The starting design is an antibody Fv set against CopZ, a bacterial copper chaperone.

Target: MKKIYHIEGMSCDHCVARVEKAMSEVPGVKKAKVNLKKANAKVKYDEQLVTDDDIIAKVTEAGYTATVD

Starting design: VH: QVQLVQSGAEVKKPGSSVKVSCKASGGTFSNLEIGWVRQAPGQGLEWVGSVLIRADLTNYARKFQGRVTITADKSSNIAYMELTSLRFEDTAVYYCARIADLRELIGSDEDAFAMDVWGQGTTVTVSS VL: QSALTQPPSASGSPGQSVTISCTGTYNEDGRLDSVSWYQQHAGKVPKLMIFEDSNRPSGVPDRFSGSKSGNTASLTVSGLQAEDEADYYCSSFDISQTGYVFGGGTKLTVL

The two are predicted to dock like this:
């Protein structure tokens, strides 16, 4: 499963690193790539192991807001 | 206001490990991001890694990947940096620092991260 | 993958201005991310002087100023005073290293 999330609150590469790490640590996420200029993240994951809410919650813990695009 | 107080100096043998503590006070610990920076004698500042405590997110400089573990204990308000397989070149002062978003100081909606509060440093000497 | 390059030393007489450069390279934009500057007196802990390229935290005199253009940041110390004698480090987040990097430091001597 691949999905794109809109990420609010990022303005620097430190922010990108936080969001990418947060998403990558959710069990079932295989890959996460953030694009700072587009304010989004492309995430590859196993939909049987992880939900959108799991990903969104981890991003919130990292200090940012994610919504499904 | 946040203050960071570090553990005392350590003398270690090559091949052993060291665990430096960084006790935070004067804020909400779970909201902190703590970075670790070292400085060998007569040398410049070198990034080691960090932890964003709320999310338990760690990042390590590639040079230290596999030898460093950074943790935080929310019940005691202490962050730790453990470095294993010590070598002579690991002799340094190890600092912890708060990585803070200072955007309010400039009235910005954009992130403004910097290391604004520093611990006093912990001298680690690796000697046979 | 950028290194931050600083001159190893700089000097000036009291009352003069000194500028310390910090140069890095990024693959995507060719621009240095947000730069911070740290002052370190001998035997002391580093102190934040400039953040987000040009902003001073509370308690830093306005004779310290920062700027950035392209891949080069600059710290300028005007009205140079004896207590400004210290080591100065630039720092920026390097996404390719997934962490902060520091310049090699500049020893500022007040003549």
């Amino acid at each position: 499963m691949k999905k794109i999330y809109h990420i609010e609150g990022m303005s620097c590469d430190h922010c990108v690193a936080r969001v990418e790490k947060a998403m990558s640590e959710v069990p079932g996420v295989k890959k996460a790539k953030v694009n700072l200029k587009k304010a989004n993240a492309k995430v590859k994951y196993d939909e049987q192991l992880v939900t959108d809410d799991d990903i969104i919650a981890k991003v919130t813990e990292a200090g940012y807001t994610a919504t499904v695009d | 206001q946040v203050q960071l107080v570090q553990s005392g100096a350590e003398v270690k043998k090559p091949g052993s490990s060291v665990k430096v503590s960084c006790k935070a006070s004067g804020g909400t610990f779970s909201n902190l991001e703590i970075g670790w920076v070292r400085q060998a004698p007569g040398q410049g500042l070198e990034w080691v890694g960090s932890v964003l405590i709320r999310a338990d997110l760690t990042n390590y400089a590639r040079k230290f990947q596999g030898r460093v573990t950074i943790t935080a204990d929310k019940s005691s308000n202490i962050a730790y940096m453990e470095l294993t397989s010590l070598r002579f070149e690991d002799t340094a002062v190890y600092y912890c620092a708060r990585i803070a978003d200072l955007r309010e100081l400039i009235g910005s909606d954009e992130d403004a991260f910097a290391m604004d509060v520093w611990g006093q440093g912990t001298t680690v000497t690796v000697s046979s | 993958q950028s290194a931050l390059t600083q001159p190893p030393s700089a000097s000036g007489s009291p009352g003069q201005s000194v500028t310390i450069s910090c140069t890095g390279t990024y693959n995507e934009d060719g621009r240095l991310d947000s730069v911070s500057w740290y002052q370190q007196h001998a035997g002391k802990v580093p102190k934040l002087m400039i953040f987000e390229d040009s902003n001073r935290p509370s308690g830093v005199p306005d004779r310290f100023s920062g700027s950035k253009s392209g891949n080069t940041a600059s710290l300028t110390v005007s009205g140079l005073q004896a207590e400004d004698e210290a080591d100065y480090y630039c720092s920026s987040f390097d996404i390719s290293q997934t962490g902060y990097v520091f310049g090699g430091g500049t020893k500022l001597t007040v003549l």

Every structure and outcome described here comes from computation, with nothing measured. Binder residues are marked HC (heavy chain) or LC (light chain) and numbered sequentially along each chain; unmarked residues belong to CopZ.

CDR-H2 lies across helical residues including Arg18, Lys21 and Glu61, while CDR-H3 reaches the loop at Ser11 and Cys12. HC Glu33 hydrogen-bonds to His14 and forms a salt bridge with Arg18. The light chain covers Asp13, His14, Val16 and Ala17. Each mutant is built on, and compared with, the best design so far, called the working design.

## Mutant 1

Does HC p.Thr58Asn/LC p.Asp29Asn leave binding better or worse? HC Thr58 hydrogen-bonds through its backbone to Lys21; LC Asp29 has no stable contact.

Prediction: Neither; binding looks about equal, and the working design stays. HC Asn58 keeps the backbone bond, which probably needs no particular side chain. LC Asn29 grazes Lys37, and HC Arg54 loses its packing against Glu61.

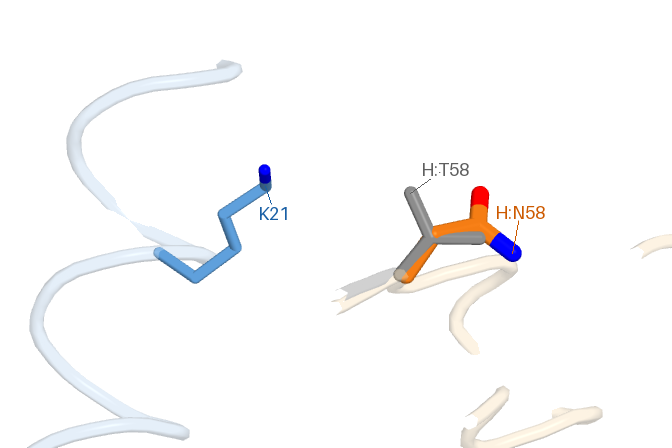
HC p.Thr58Asn beside Lys21, with the old side chain gray, the new one orange and the target blue. Throughout, dashed lines are the polar contacts of just the one model drawn; the discussion ignores those that don't recur across predictions.

## Mutant 2

True or false: HC p.Glu110Lys/LC p.Ile95Leu would favor binding? HC Glu110 rests against Ser11, and LC Ile95, in CDR-L3, against Asp13, Val16 and Ala17.

Prediction: True, and both swaps are carried forward. The new residues keep the same partners, while LC Tyr100 loses its packing on His14. These contacts neither explain the gain nor single out a swap.

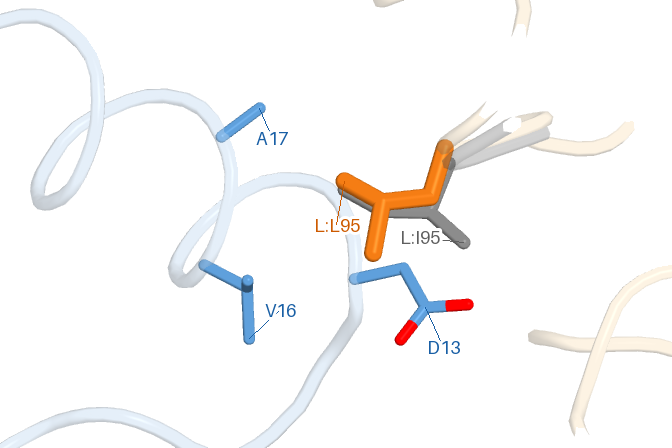
LC p.Ile95Leu with Asp13, Val16 and Ala17.

## Mutant 3

Is HC p.Leu57Asp/LC p.Glu28Tyr worse at binding than the working design? HC Leu57, in CDR-H2, lies over Lys21, Ala22 and Glu25; LC Glu28 has no regular partner.

Prediction: Yes, far worse. HC Asp57 forms a salt bridge with Lys21 but leaves Ala22 and sits near the negative Glu25. LC Tyr28 only brushes Asp13. CDR-H3 gains contacts, but CDR-H2 loses others at Lys58, Glu61 and Ala62, suggesting that trading leucine for a charge unsettles that loop.

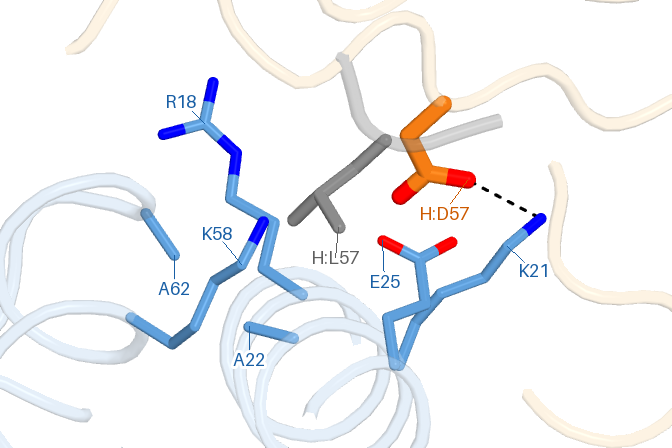
HC p.Leu57Asp with Lys21, Ala22 and Glu25.

## Mutant 4

Is LC p.Tyr26Met/p.Phe93Leu tolerated without loss of affinity? LC Tyr26 makes no lasting contact, whereas LC Phe93 covers Asp13, His14 and Ala17.

Prediction: No, modelled affinity falls. LC Met26 stays free of the target, and LC Leu93 touches Asp13 and His14 but misses Ala17. The shorter reach may be the cost, despite added packing by HC Leu57 on Arg18 and LC Tyr100 on His14.

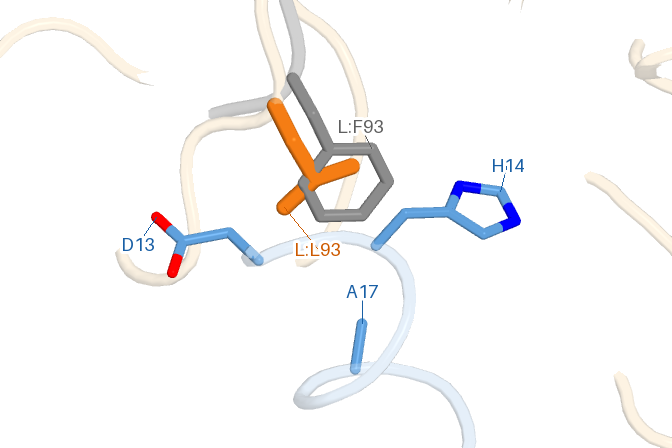
LC p.Phe93Leu with Asp13, His14 and Ala17.

## Mutant 5

What happens to binding with HC p.Glu104Asp/p.Ile106Ser/p.Asp111His? Of these CDR-H3 residues, only HC Asp111 holds the target, hydrogen-bonding to Ser11 and touching Cys15.

Prediction: It likely goes up, and all three swaps join the working design. HC His111 keeps the backbone bond to Ser11 and the Cys15 contact, bonds to the Gly9 backbone and leans on Tyr64. LC Tyr100 again packs against His14. The other swaps make no stable contact, so the histidine ring is a plausible, though unisolated, cause.

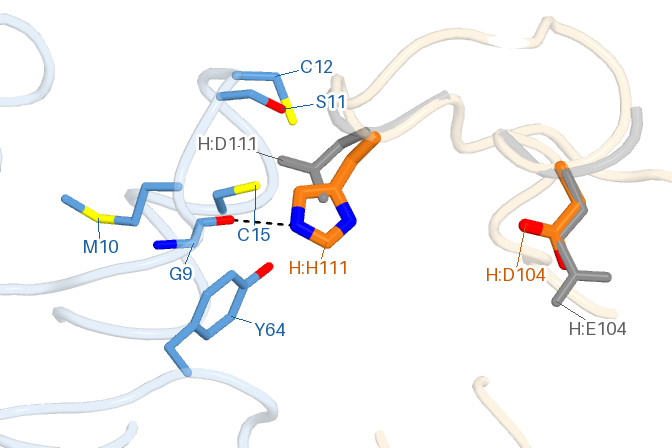
HC p.Asp111His/p.Glu104Asp with Gly9, Ser11, Cys15 and Tyr64.

## Mutant 6

Does HC p.Phe113Lys/LC p.Asp33Ser bind CopZ better or worse than the working design? HC Phe113, in CDR-H3, sits against Cys12, His14 and Arg18. LC Asp33 bonds to the backbone of Asp13, despite their shared charge.

Prediction: Far worse. LC Ser33 hydrogen-bonds to Asp13 without that repulsion. However, HC Lys113 loses Cys12 and brings a positive charge beside Arg18, while its neighbours shed contacts with Gly9, Ser11 and Cys15. Losing the ring and adding repulsion probably both hurt.

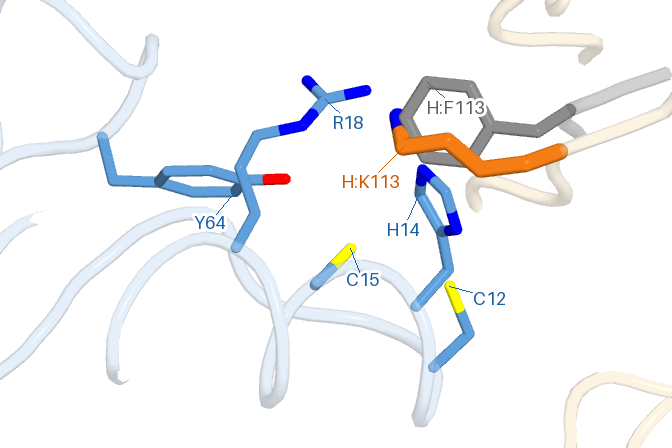
HC p.Phe113Lys with Cys12, His14 and Arg18.

## Mutant 7

True or false: HC p.Arg54His/HC p.Leu57Gln/LC p.Phe93Ser would favor binding? HC Arg54 skims Glu61, HC Leu57 covers Lys21, Ala22 and Glu25, and LC Phe93 meets Asp13, His14 and Ala17.

Prediction: False; binding is expected to be far weaker. No reliable placement emerges, so new contacts cannot be read. Making two hydrophobic contact residues polar at once may remove too much packing.

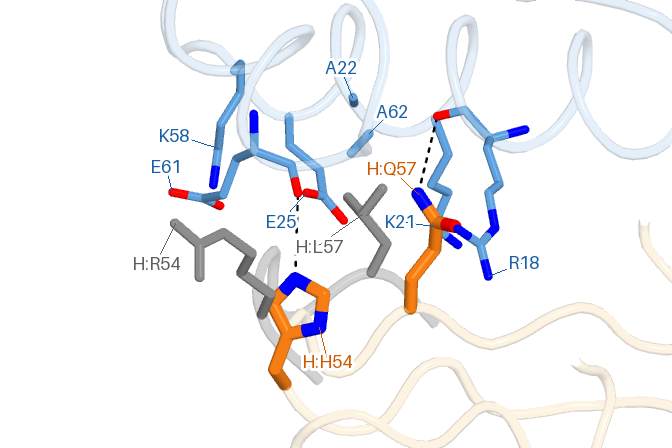
HC p.Leu57Gln/p.Arg54His with Lys21, Ala22, Glu25 and Glu61.

## Mutant 8

Is HC p.Leu52Glu/LC p.Leu95Met a worse binder than the working design? HC Leu52 spans Arg18 and Ala62; LC Leu95 touches Asp13, Val16 and Ala17.

Prediction: Yes, worse. LC Met95 keeps its partners. HC Glu52 touches Arg18 without forming a salt bridge and loses Ala62, and HC Leu57 loses Glu25. A carboxylate probably suits the nonpolar Ala62 less well than leucine does.

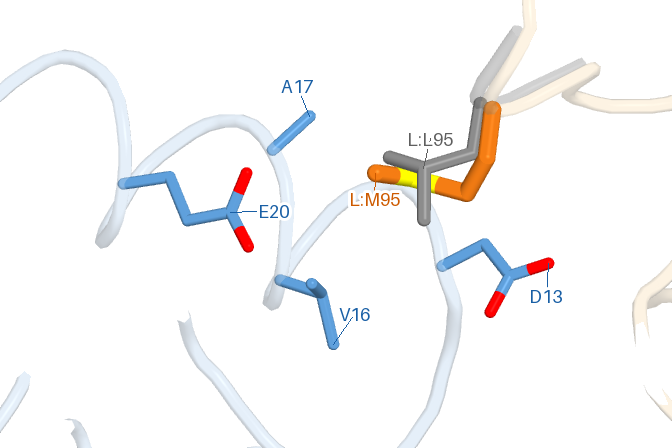
LC p.Leu95Met with Asp13, Val16, Ala17 and Glu20.

## Mutant 9

Is HC p.Glu33Ala/p.Ala55Ser tolerated without loss of affinity? HC Glu33, in CDR-H1, holds His14 and Arg18. HC Ala55 touches Glu61 and bonds through its backbone to Lys58.

Prediction: No, computed affinity drops sharply, and the binder's position becomes uncertain. Alanine cannot supply glutamate's hydrogen bond or salt bridge, a likely cause, although the serine may contribute.

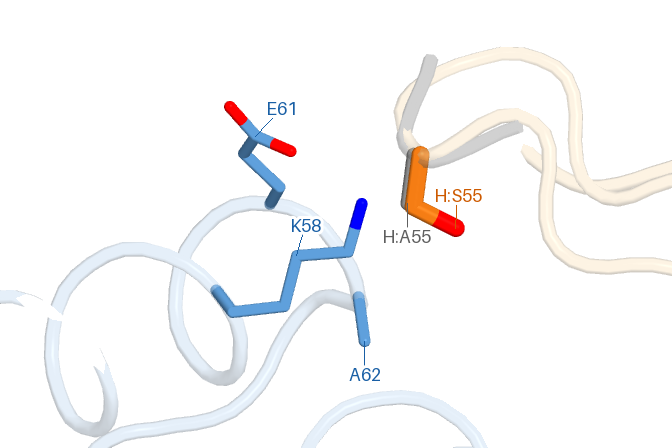
HC p.Ala55Ser laid onto the working design's pose, with Lys58, Glu61 and Ala62.

## Mutant 10

What happens to binding with HC p.Lys110Glu/HC p.His111Asp/LC p.Leu95Ile, which restores three starting residues? HC Lys110 touches Ser11; HC His111 meets Gly9, Ser11, Cys15 and Tyr64; LC Leu95 covers Asp13, Val16 and Ala17.

Prediction: It likely goes far down. HC Glu110 and LC Ile95 keep the same partners, but HC Asp111 lacks Gly9 and Tyr64. This points toward the histidine without separating it from the other two.

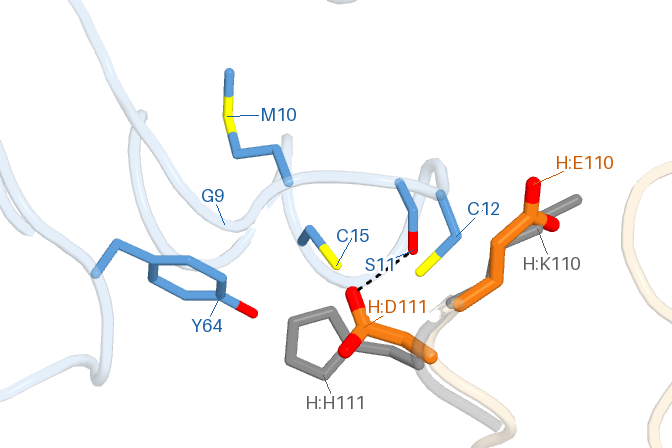
HC p.His111Asp/p.Lys110Glu with Gly9, Ser11, Cys15 and Tyr64.

## Mutant 11

Is binding better or worse after HC p.Leu52Phe/HC p.Arg54Asp/LC p.Phe93Tyr? HC Leu52 contacts Arg18 and Ala62, HC Arg54 grazes Glu61, and LC Phe93 contacts Asp13, His14 and Ala17.

Prediction: Far worse. Both new rings keep the old partners, but HC Asp54 has none, HC Ala55 loses its Lys58 bond and HC Leu57 loses Glu25. Extra bulk, or an acid near Glu61, may shift CDR-H2; the tyrosine's share is unknown.

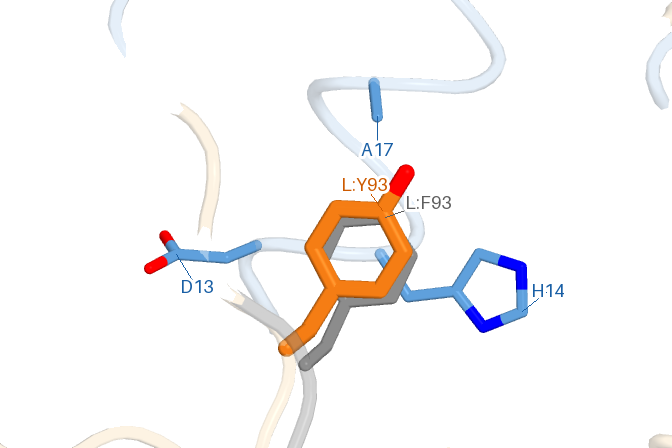
LC p.Phe93Tyr with Asp13, His14 and Ala17.

## Mutant 12

True or false: HC p.Leu57Arg/p.Phe113Met would favor binding? HC Leu57 rests on Lys21, Ala22 and Glu25, and HC Phe113 on Cys12, His14 and Arg18.

Prediction: False; modelled binding is much weaker. HC Arg57 gains a salt bridge with Glu25 but loses Ala22, and HC Met113 retains only His14. Hydrogen bonds to Lys58 and Gly9 also vanish. The new charge pair apparently cannot repay these losses.

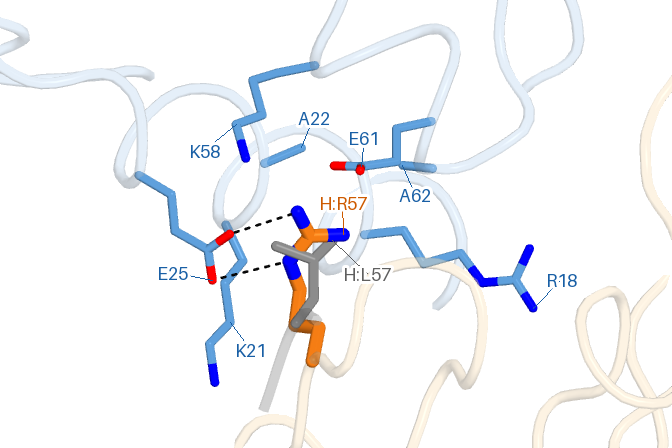
HC p.Leu57Arg with Lys21, Ala22 and Glu25.

## Mutant 13

Does HC p.Glu33Phe/HC p.Ala55Val/LC p.Tyr100Glu bind worse than the working design? HC Glu33 and LC Tyr100 both hydrogen-bond to His14, the former also pairing with Arg18. HC Ala55 meets Lys58 and Glu61.

Prediction: Yes, far worse, with no trustworthy bound arrangement. Replacing both hydrogen-bond partners of His14 and removing the salt bridge is a plausible reason, though the valine cannot be cleared.

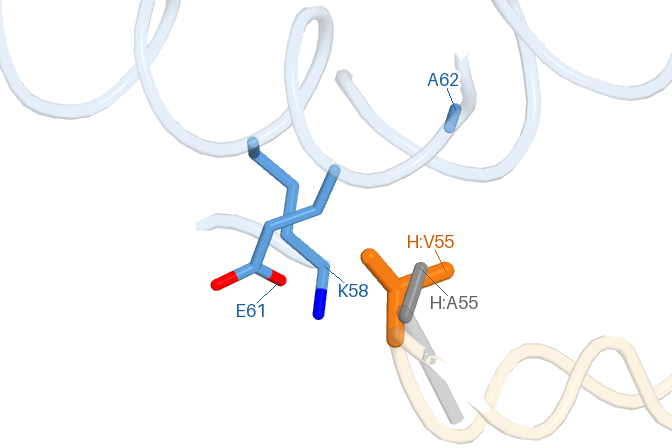
HC p.Ala55Val laid onto the working design's pose, with Lys58, Glu61 and Ala62.

## Mutant 14

Is HC p.Ala114Gly/LC p.Thr98Gly tolerated without loss of affinity? These residues lie in CDR-H3 and CDR-L3, and neither consistently touches CopZ.

Prediction: Yes, and predicted affinity even improves, so both swaps are kept. Neither glycine makes a stable contact, but HC Phe113 adds Cys15, HC His111 shifts its packing from Cys15 to Gly9, and LC Asp33 reaches Cys12. Glycine's backbone freedom may let the loops settle differently; either swap could be responsible.

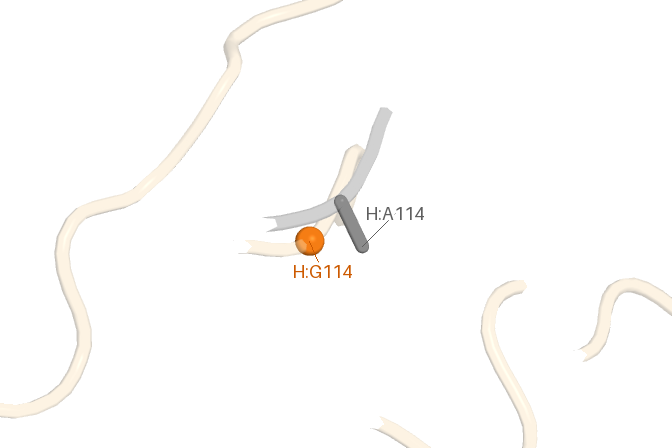
HC p.Ala114Gly, with no target residue near enough to draw.

## Mutant 15

What happens to binding with HC p.Arg103Gln/LC p.Phe93Leu? HC Arg103 has no regular partner; LC Phe93 still covers Asp13, His14 and Ala17.

Prediction: It likely falls steeply. HC Gln103 finds no partner either, and LC Leu93 again misses Ala17. HC His111 trades its Gly9 and Tyr64 packing for Cys15, which HC Phe113 loses. A second loss with this leucine, in different company, suggests that the ring matters.

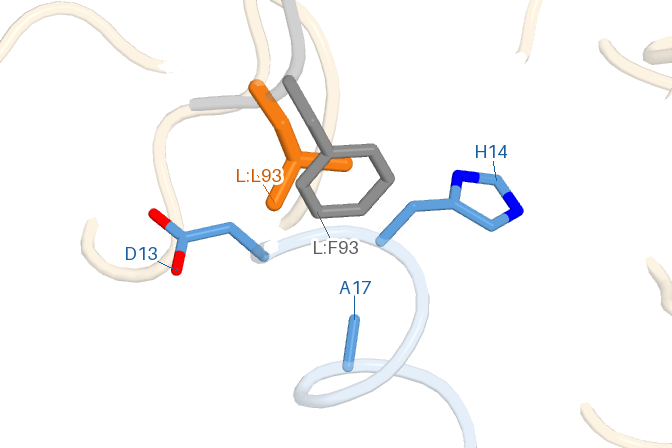
LC p.Phe93Leu with Asp13, His14 and Ala17.

## Mutant 16

Does HC p.Ala55Phe/p.Thr58Asp/p.Phe113Ile leave binding better or worse? HC Ala55 meets Lys58 and Glu61, HC Thr58 bonds to Lys21, and HC Phe113 spans Cys12, His14, Cys15 and Arg18.

Prediction: Far worse. HC Phe55 touches Glu61 and Ala62 but loses the Lys58 bond, and may crowd out HC Leu52, which leaves Arg18 and Ala62. HC Asp58 adds a salt bridge with Lys21 but approaches the like-charged Glu25. HC Ile113 keeps only His14. Any of these could contribute.

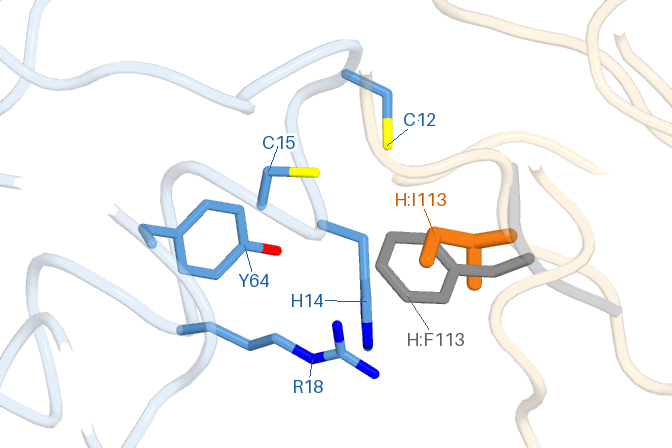
HC p.Phe113Ile with Cys12, His14, Cys15 and Arg18.

## The resulting design

Mutant 14 is the best overall, predicted to bind far better than the start, with a confidently modelled interface. It carries HC p.Glu104Asp/p.Ile106Ser/p.Glu110Lys/p.Asp111His/p.Ala114Gly and LC p.Ile95Leu/p.Thr98Gly.

Final design: VH: QVQLVQSGAEVKKPGSSVKVSCKASGGTFSNLEIGWVRQAPGQGLEWVGSVLIRADLTNYARKFQGRVTITADKSSNIAYMELTSLRFEDTAVYYCARIADLRDLSGSDKHAFGMDVWGQGTTVTVSS VL: QSALTQPPSASGSPGQSVTISCTGTYNEDGRLDSVSWYQQHAGKVPKLMIFEDSNRPSGVPDRFSGSKSGNTASLTVSGLQAEDEADYYCSSFDLSQGGYVFGGGTKLTVL

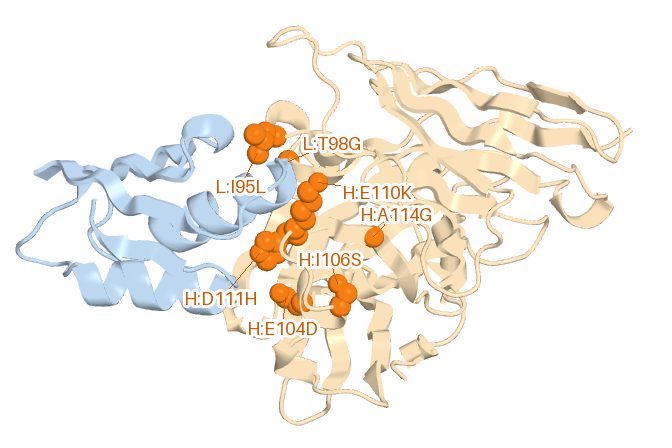
The final complex, with CopZ pale blue, the binder pale orange and side chains that differ from the start as orange spheres.

## What CopZ wants

Because swaps always come in groups here, preferences at single positions are inferences. Around His14 and Arg18, the predictions favor an acid at HC 33, a hydrogen-bonding tyrosine at LC 100, and broad phenylalanine rings at HC 113 and LC 93. Across the helices, they favor leucines at HC 52 and HC 57, covering Ala62 and Ala22, with a small alanine at HC 55. They also favor the combination of histidine at HC 111, reaching Gly9 and Tyr64, with lysine at HC 110 and leucine at LC 95, and the glycine pair at HC 114 and LC 98.

The predictions argue against replacing the phenylalanines with nonaromatic side chains, removing the acid that holds Arg18, or adding bulk to CDR-H2. Although CopZ presents many charges, mutants that gain a salt bridge to Lys21 or Glu25 while giving up packing are all predicted to bind far worse.